# Mutating an antibody Fv against a HIT domain-containing protein

The target is a HIT domain-containing protein from Actinomycetes, or possibly one domain of it. The site combines loop and strand residues near its N-terminus, a helix farther along, and its C-terminal end.

Target sequence: MVGPLVWADDVVVVSHRPGEFPGYLFVETRRHVAALDELTAEEVSAVSLAAWCAARGLWAELAPEHVFSAIAGRSVVHFHQHVFVRYRGTPGEIGWMDGPSWTGAPAVDIGALCRRLADYF

Starting binder: VH: EVQLVQSGAEVKKPGESLKISCKGSGYTFTSYKIGWVRQMPGKGLEWMGYINPDVSLARYSEKFKVQVTISADKSISTAYLQWSSLKASDTAMYYCARANSPGRNNQALGVWGQGTLVTVSS VL: DIVMTQTPLSLSVTPGQPASISCRSSQSLDYYDGEPILHWYLQKPGQSPQLLIYEVSNRASGVPDRFSGSGSGTDFTLKISRVEAEDVGVYYCMQSLLASSTFGQGTKVEIK

All structures and binding effects described here are computed rather than measured. Numbering runs sequentially along each chain, with binder residues marked VH or VL. Each mutant is made from, and compared with, the working design: the best so far, initially the starting binder.

## 1. VL A99G

Judge VL A99G: does predicted binding drop? Yes, it drops.

In CDR-L3, VL A99 rests against target W7 and D9 and shares a backbone hydrogen bond with target A8. The mutant cannot be placed reliably on the target. Glycine removes the methyl group and loosens the backbone, either of which may hurt. Alanine stays.

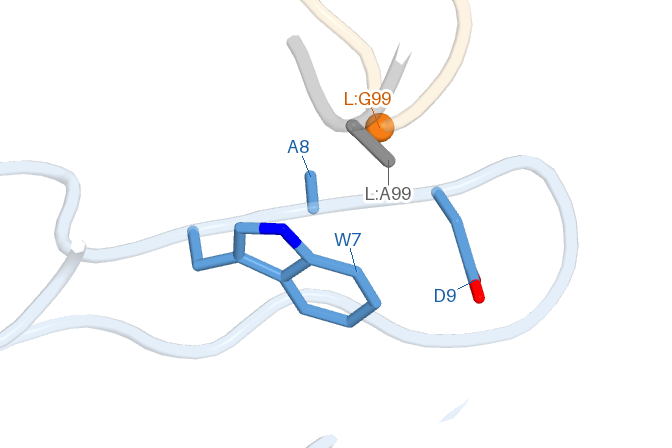
VL A99G is shown near target W7, A8 and D9, with the old side chain gray, the new residue orange and target residues blue. In every panel, a dashed line is a polar contact in that particular model; the text follows the consensus of the predictions, so the two can differ.

## 2. VL Y31F

Should VL Y31F be considered a gain-of-binding mutant? No, its predicted effect is neutral.

In CDR-L1, VL Y31 hydrogen-bonds to the backbone of target V6 and leans on target R115. Phenylalanine, lacking the hydroxyl, loses the bond but keeps the packing, which suggests the bond contributes little. The mutation is not kept.

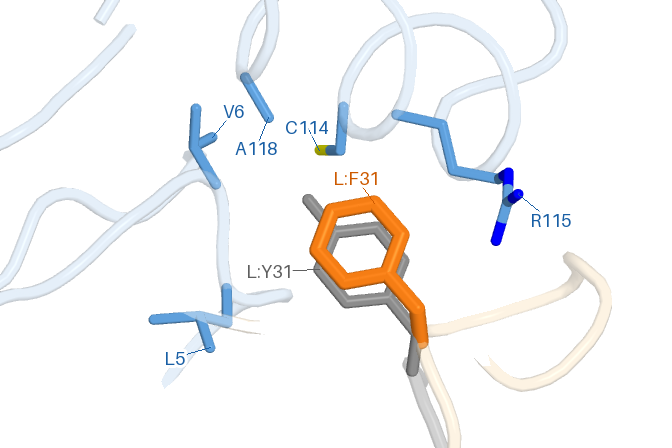
VL Y31F is shown with target L5, V6 and R115.

## 3. VL I37W

Is binding impaired by VL I37W? No, it is predicted to be preserved.

VL I37, in CDR-L1, has no consistent target contact. Tryptophan reaches target R115, while VH R104 stops touching target D119. The gain and loss may cancel, and the working design is unchanged.

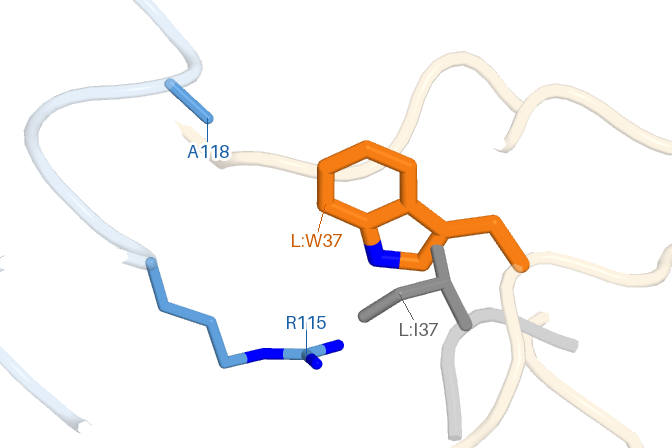
VL I37W appears beside target R115 and A118.

## 4. VL A99Y

Does VL A99Y affect how the binder binds? It seems to: predicted binding weakens.

Alanine fits against target W7 and D9, whereas tyrosine yields no trustworthy arrangement. Its ring may be too large to sit so near the target strand. The mutation is dropped.

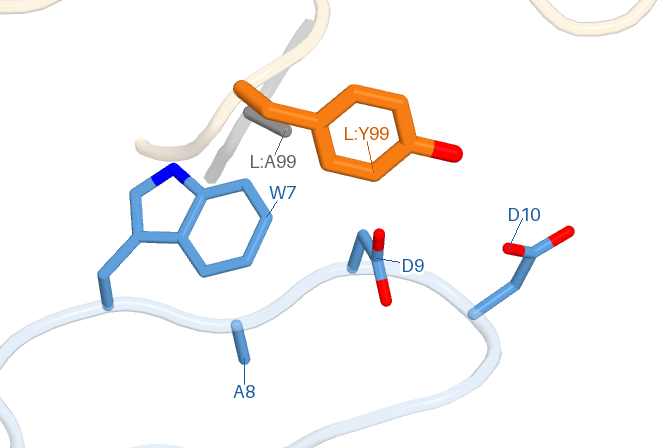
VL A99Y is drawn with target W7, A8, D9 and D10.

## 5. VL A99M

Judge VL A99M: does modelled binding fall? Yes, it falls.

Methionine is nonpolar and flexible, yet no dependable pose replaces alanine's fit along target W7 to D9. Together with glycine and tyrosine, this suggests a preference for a small side chain over either a large one or none. Alanine remains.

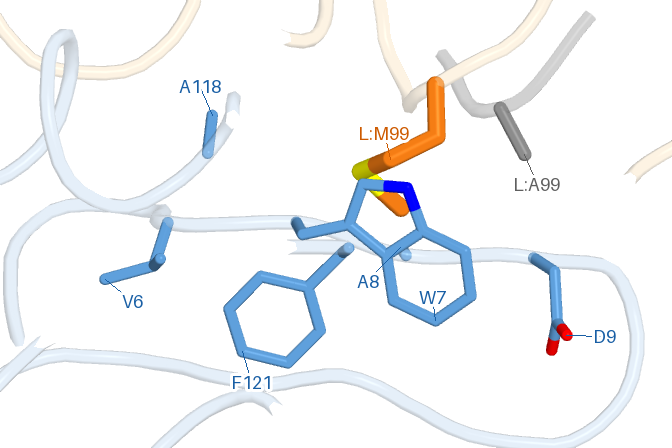
VL A99M is laid onto the earlier design's pose, near target W7, D9 and F121.

## 6. VH R59I

Does VH R59I count as a gain-of-binding mutant? No, it is predicted to lose binding.

In CDR-H2, VH R59 lies against target W7 and hydrogen-bonds to the backbone of F121, the target's last residue. Isoleucine is shorter and its side chain cannot donate that bond. This may explain the loss, though the mutant's placement is uncertain. Arginine stays.

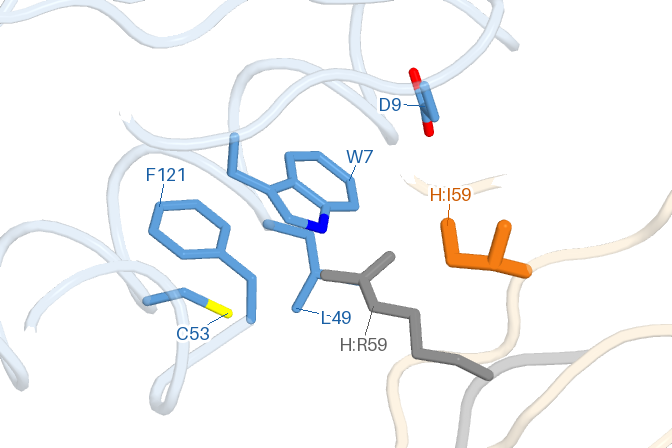
VH R59I is shown with target W7, D9, L49 and F121.

## 7. VL A99W

Is binding impaired by VL A99W? Yes, severely, according to the prediction.

The largest side chain replaces a methyl group beside target W7 and D9, and no reliable complex emerges. Crowding is the likely cause, as with tyrosine and methionine. The working design is unchanged.

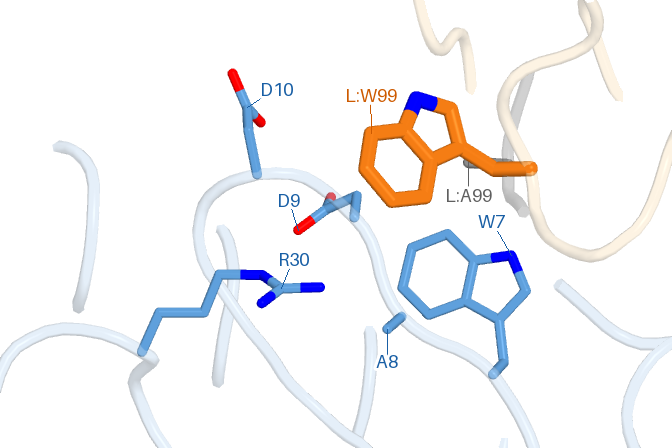
VL A99W appears with target W7, D9, D10 and R30.

## 8. VH K33N

Does VH K33N affect binding? It seems to: predicted binding weakens greatly.

VH K33, in CDR-H1, donates a hydrogen bond to the backbone of target D119. Asparagine can donate too, but it is shorter and uncharged, so reach or positive charge may matter near this helix end. The mutant's own contacts are uncertain, and lysine stays.

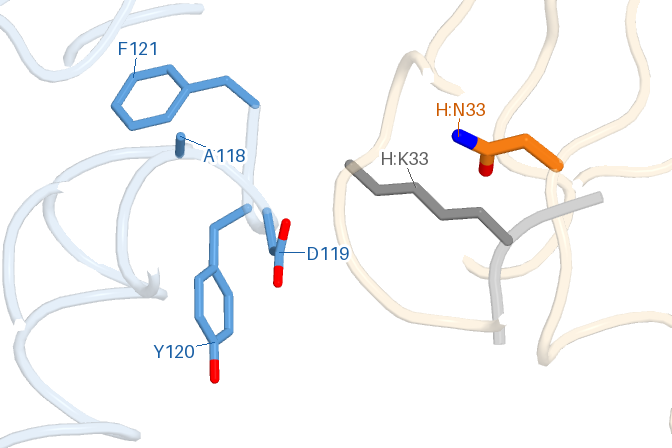
VH K33N is drawn beside target A118, D119, Y120 and F121.

## 9. VL Y31W

Judge VL Y31W: does predicted binding drop? No, it climbs.

Like phenylalanine, tryptophan gives up the bond to target V6 and still lies against target R115. Neighboring VL Y32 now also packs against target C114 and R115, although VL A99 loses its backbone bond to target A8. Since phenylalanine is neutral, the larger ring probably helps, perhaps by changing how CDR-L1 sits. This mutant becomes the working design.

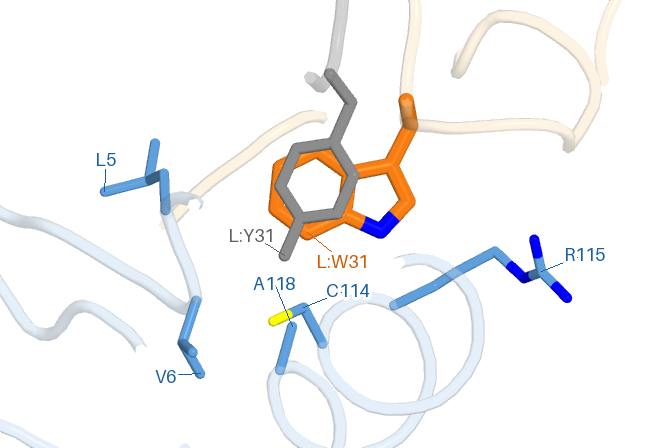
VL Y31W is shown with target V6, C114 and R115.

## 10. VL L98I

Should VL L98I be considered a gain-of-binding mutant? No, computed binding is about the same.

This CDR-L3 position trades contact with target L5 for target A8. Elsewhere, VH D54 gains a salt bridge to target R56, and VH K33 and VH L57 gain packing with target D119 and F121, respectively. Meanwhile, target D119 loses its salt bridge with VH R104 and its packing with VH R104 and VH N105. The changes appear to balance, and leucine stays.

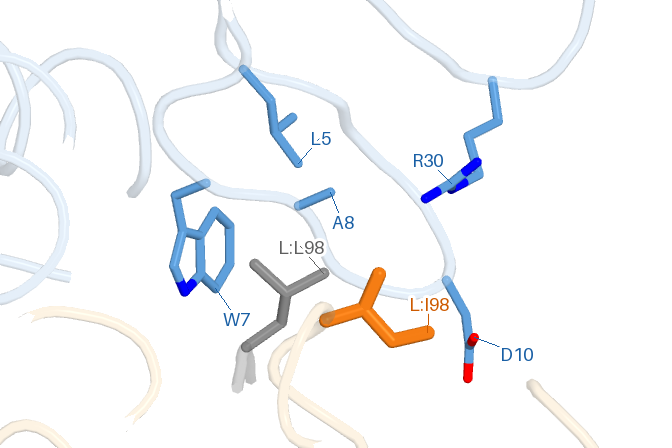
VL L98I appears near target L5, W7 and A8.

## 11. VL A99M with VL Y31W present

Is binding impaired by VL A99M in this background? Yes, and the predicted loss is large.

Here alanine touches target W7 and D9 without the backbone bond to target A8. Methionine again leaves the binder's position unresolved, suggesting that space is tight with or without that bond. Alanine is retained.

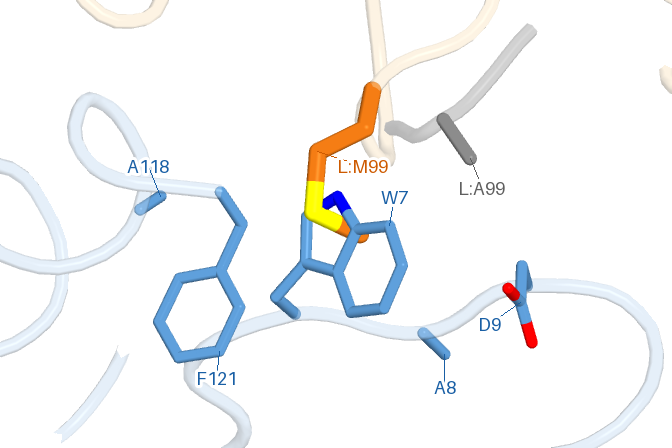
VL A99M is laid onto the earlier design's pose, beside target W7, A8 and D9.

## 12. VL L98S

Does VL L98S change how the binder binds? It seems to: modelled binding weakens sharply.

Leucine makes a hydrophobic contact with target L5, while small, polar serine gives no convincing pose. Because isoleucine is tolerated, the position probably needs nonpolar bulk more than one exact shape. The mutation is discarded.

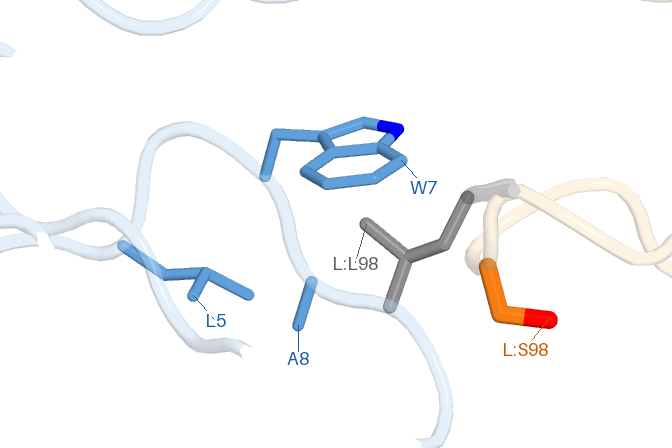
VL L98S is drawn with target L5, W7 and A8.

## 13. VH P102R

Judge VH P102R: does predicted binding drop? No, it climbs steeply.

VH P102, in CDR-H3, makes no lasting target contact. Arginine lies against target D119 and forms a salt bridge with it, and the pose shifts. VH G103 gains a bond from its backbone to target D119, VH Y50 packs against target F121, and VH D54 pairs with target R56. An unfavorable approach between VH E62 and target D10, both acidic, disappears.

In exchange, target D119 loses its backbone bond with VH K33 and its packing with VH R104. The new charge pairing and the repositioning probably both contribute to the gain. VH P102R joins VL Y31W in the working design.

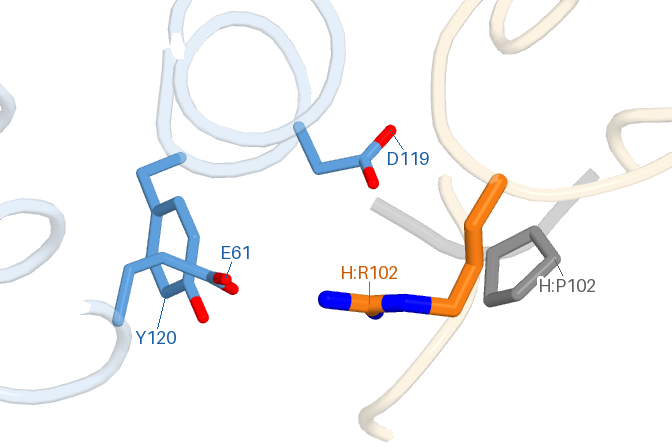
VH P102R is shown near target E61, D119 and Y120, with the old binder laid onto the new pose.

## 14. VH N100P

Should VH N100P be considered a gain-of-binding mutant? Yes, it is predicted to gain binding.

Neither asparagine nor proline steadily touches the target from this CDR-H3 position. However, VH R102 gains a hydrogen bond to target Y120, and VL W31 leaves target R115 to rest on target P4 and bond to the backbone of target G3. Proline may restrain the loop in a useful shape, though the contacts alone do not establish why. The mutation is kept.

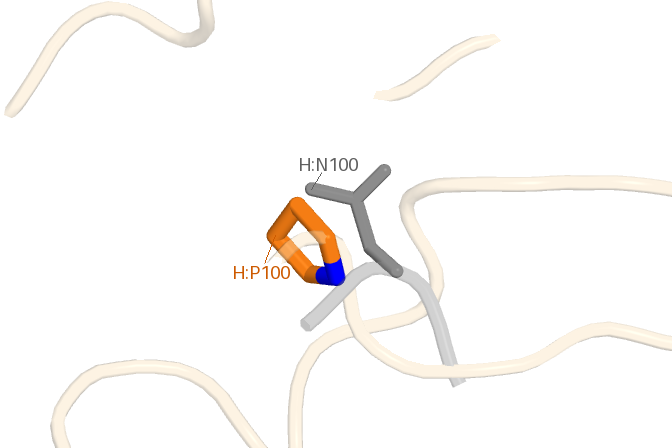
VH N100P is shown with no target residue close enough to draw.

## What does this target want from a binder?

The best design carries VH N100P/P102R and VL Y31W, and its predicted binding is far better than the starting binder's.

Final binder: VH: EVQLVQSGAEVKKPGESLKISCKGSGYTFTSYKIGWVRQMPGKGLEWMGYINPDVSLARYSEKFKVQVTISADKSISTAYLQWSSLKASDTAMYYCARAPSRGRNNQALGVWGQGTLVTVSS VL: DIVMTQTPLSLSVTPGQPASISCRSSQSLDWYDGEPILHWYLQKPGQSPQLLIYEVSNRASGVPDRFSGSGSGTDFTLKISRVEAEDVGVYYCMQSLLASSTFGQGTKVEIK

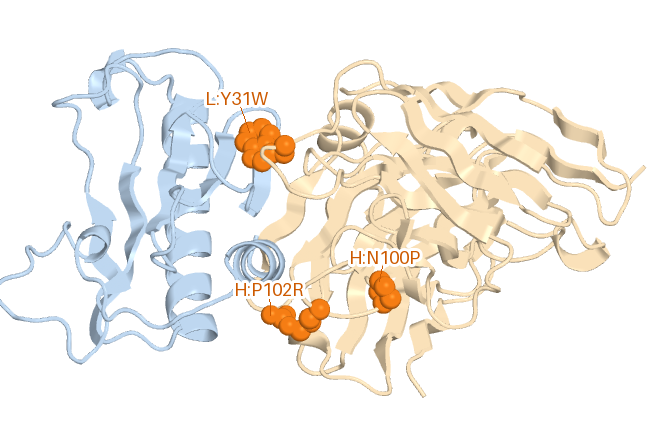
The whole final complex is shown with the target pale blue, the binder pale orange and side chains that differ from the start as orange spheres.

Around the target's C-terminal end, the predictions favor long, positively charged side chains. In the confidently modelled final complex, VH R102 forms salt bridges with target E61 and D119, and VH K33 bonds to the backbone of target A118. VH R59 rests on target W7, pairs with target D9 and bonds to the backbone of target F121. Proline at VH 100 appears to help indirectly.

Near the N-terminus, they favor nonpolar side chains sized to their positions: tryptophan at VL 31 against target P4, L5 and V13, leucine or isoleucine at VL 98 beside target A8, and alanine at VL 99 against target W7. VH Y50, D54, V55 and L57 and VL Y32 also make contact, but no mutant tests them.

The predictions argue against glycine or bulky residues at VL 99, serine at VL 98, and the shorter, uncharged replacements tried at VH 33 and VH 59.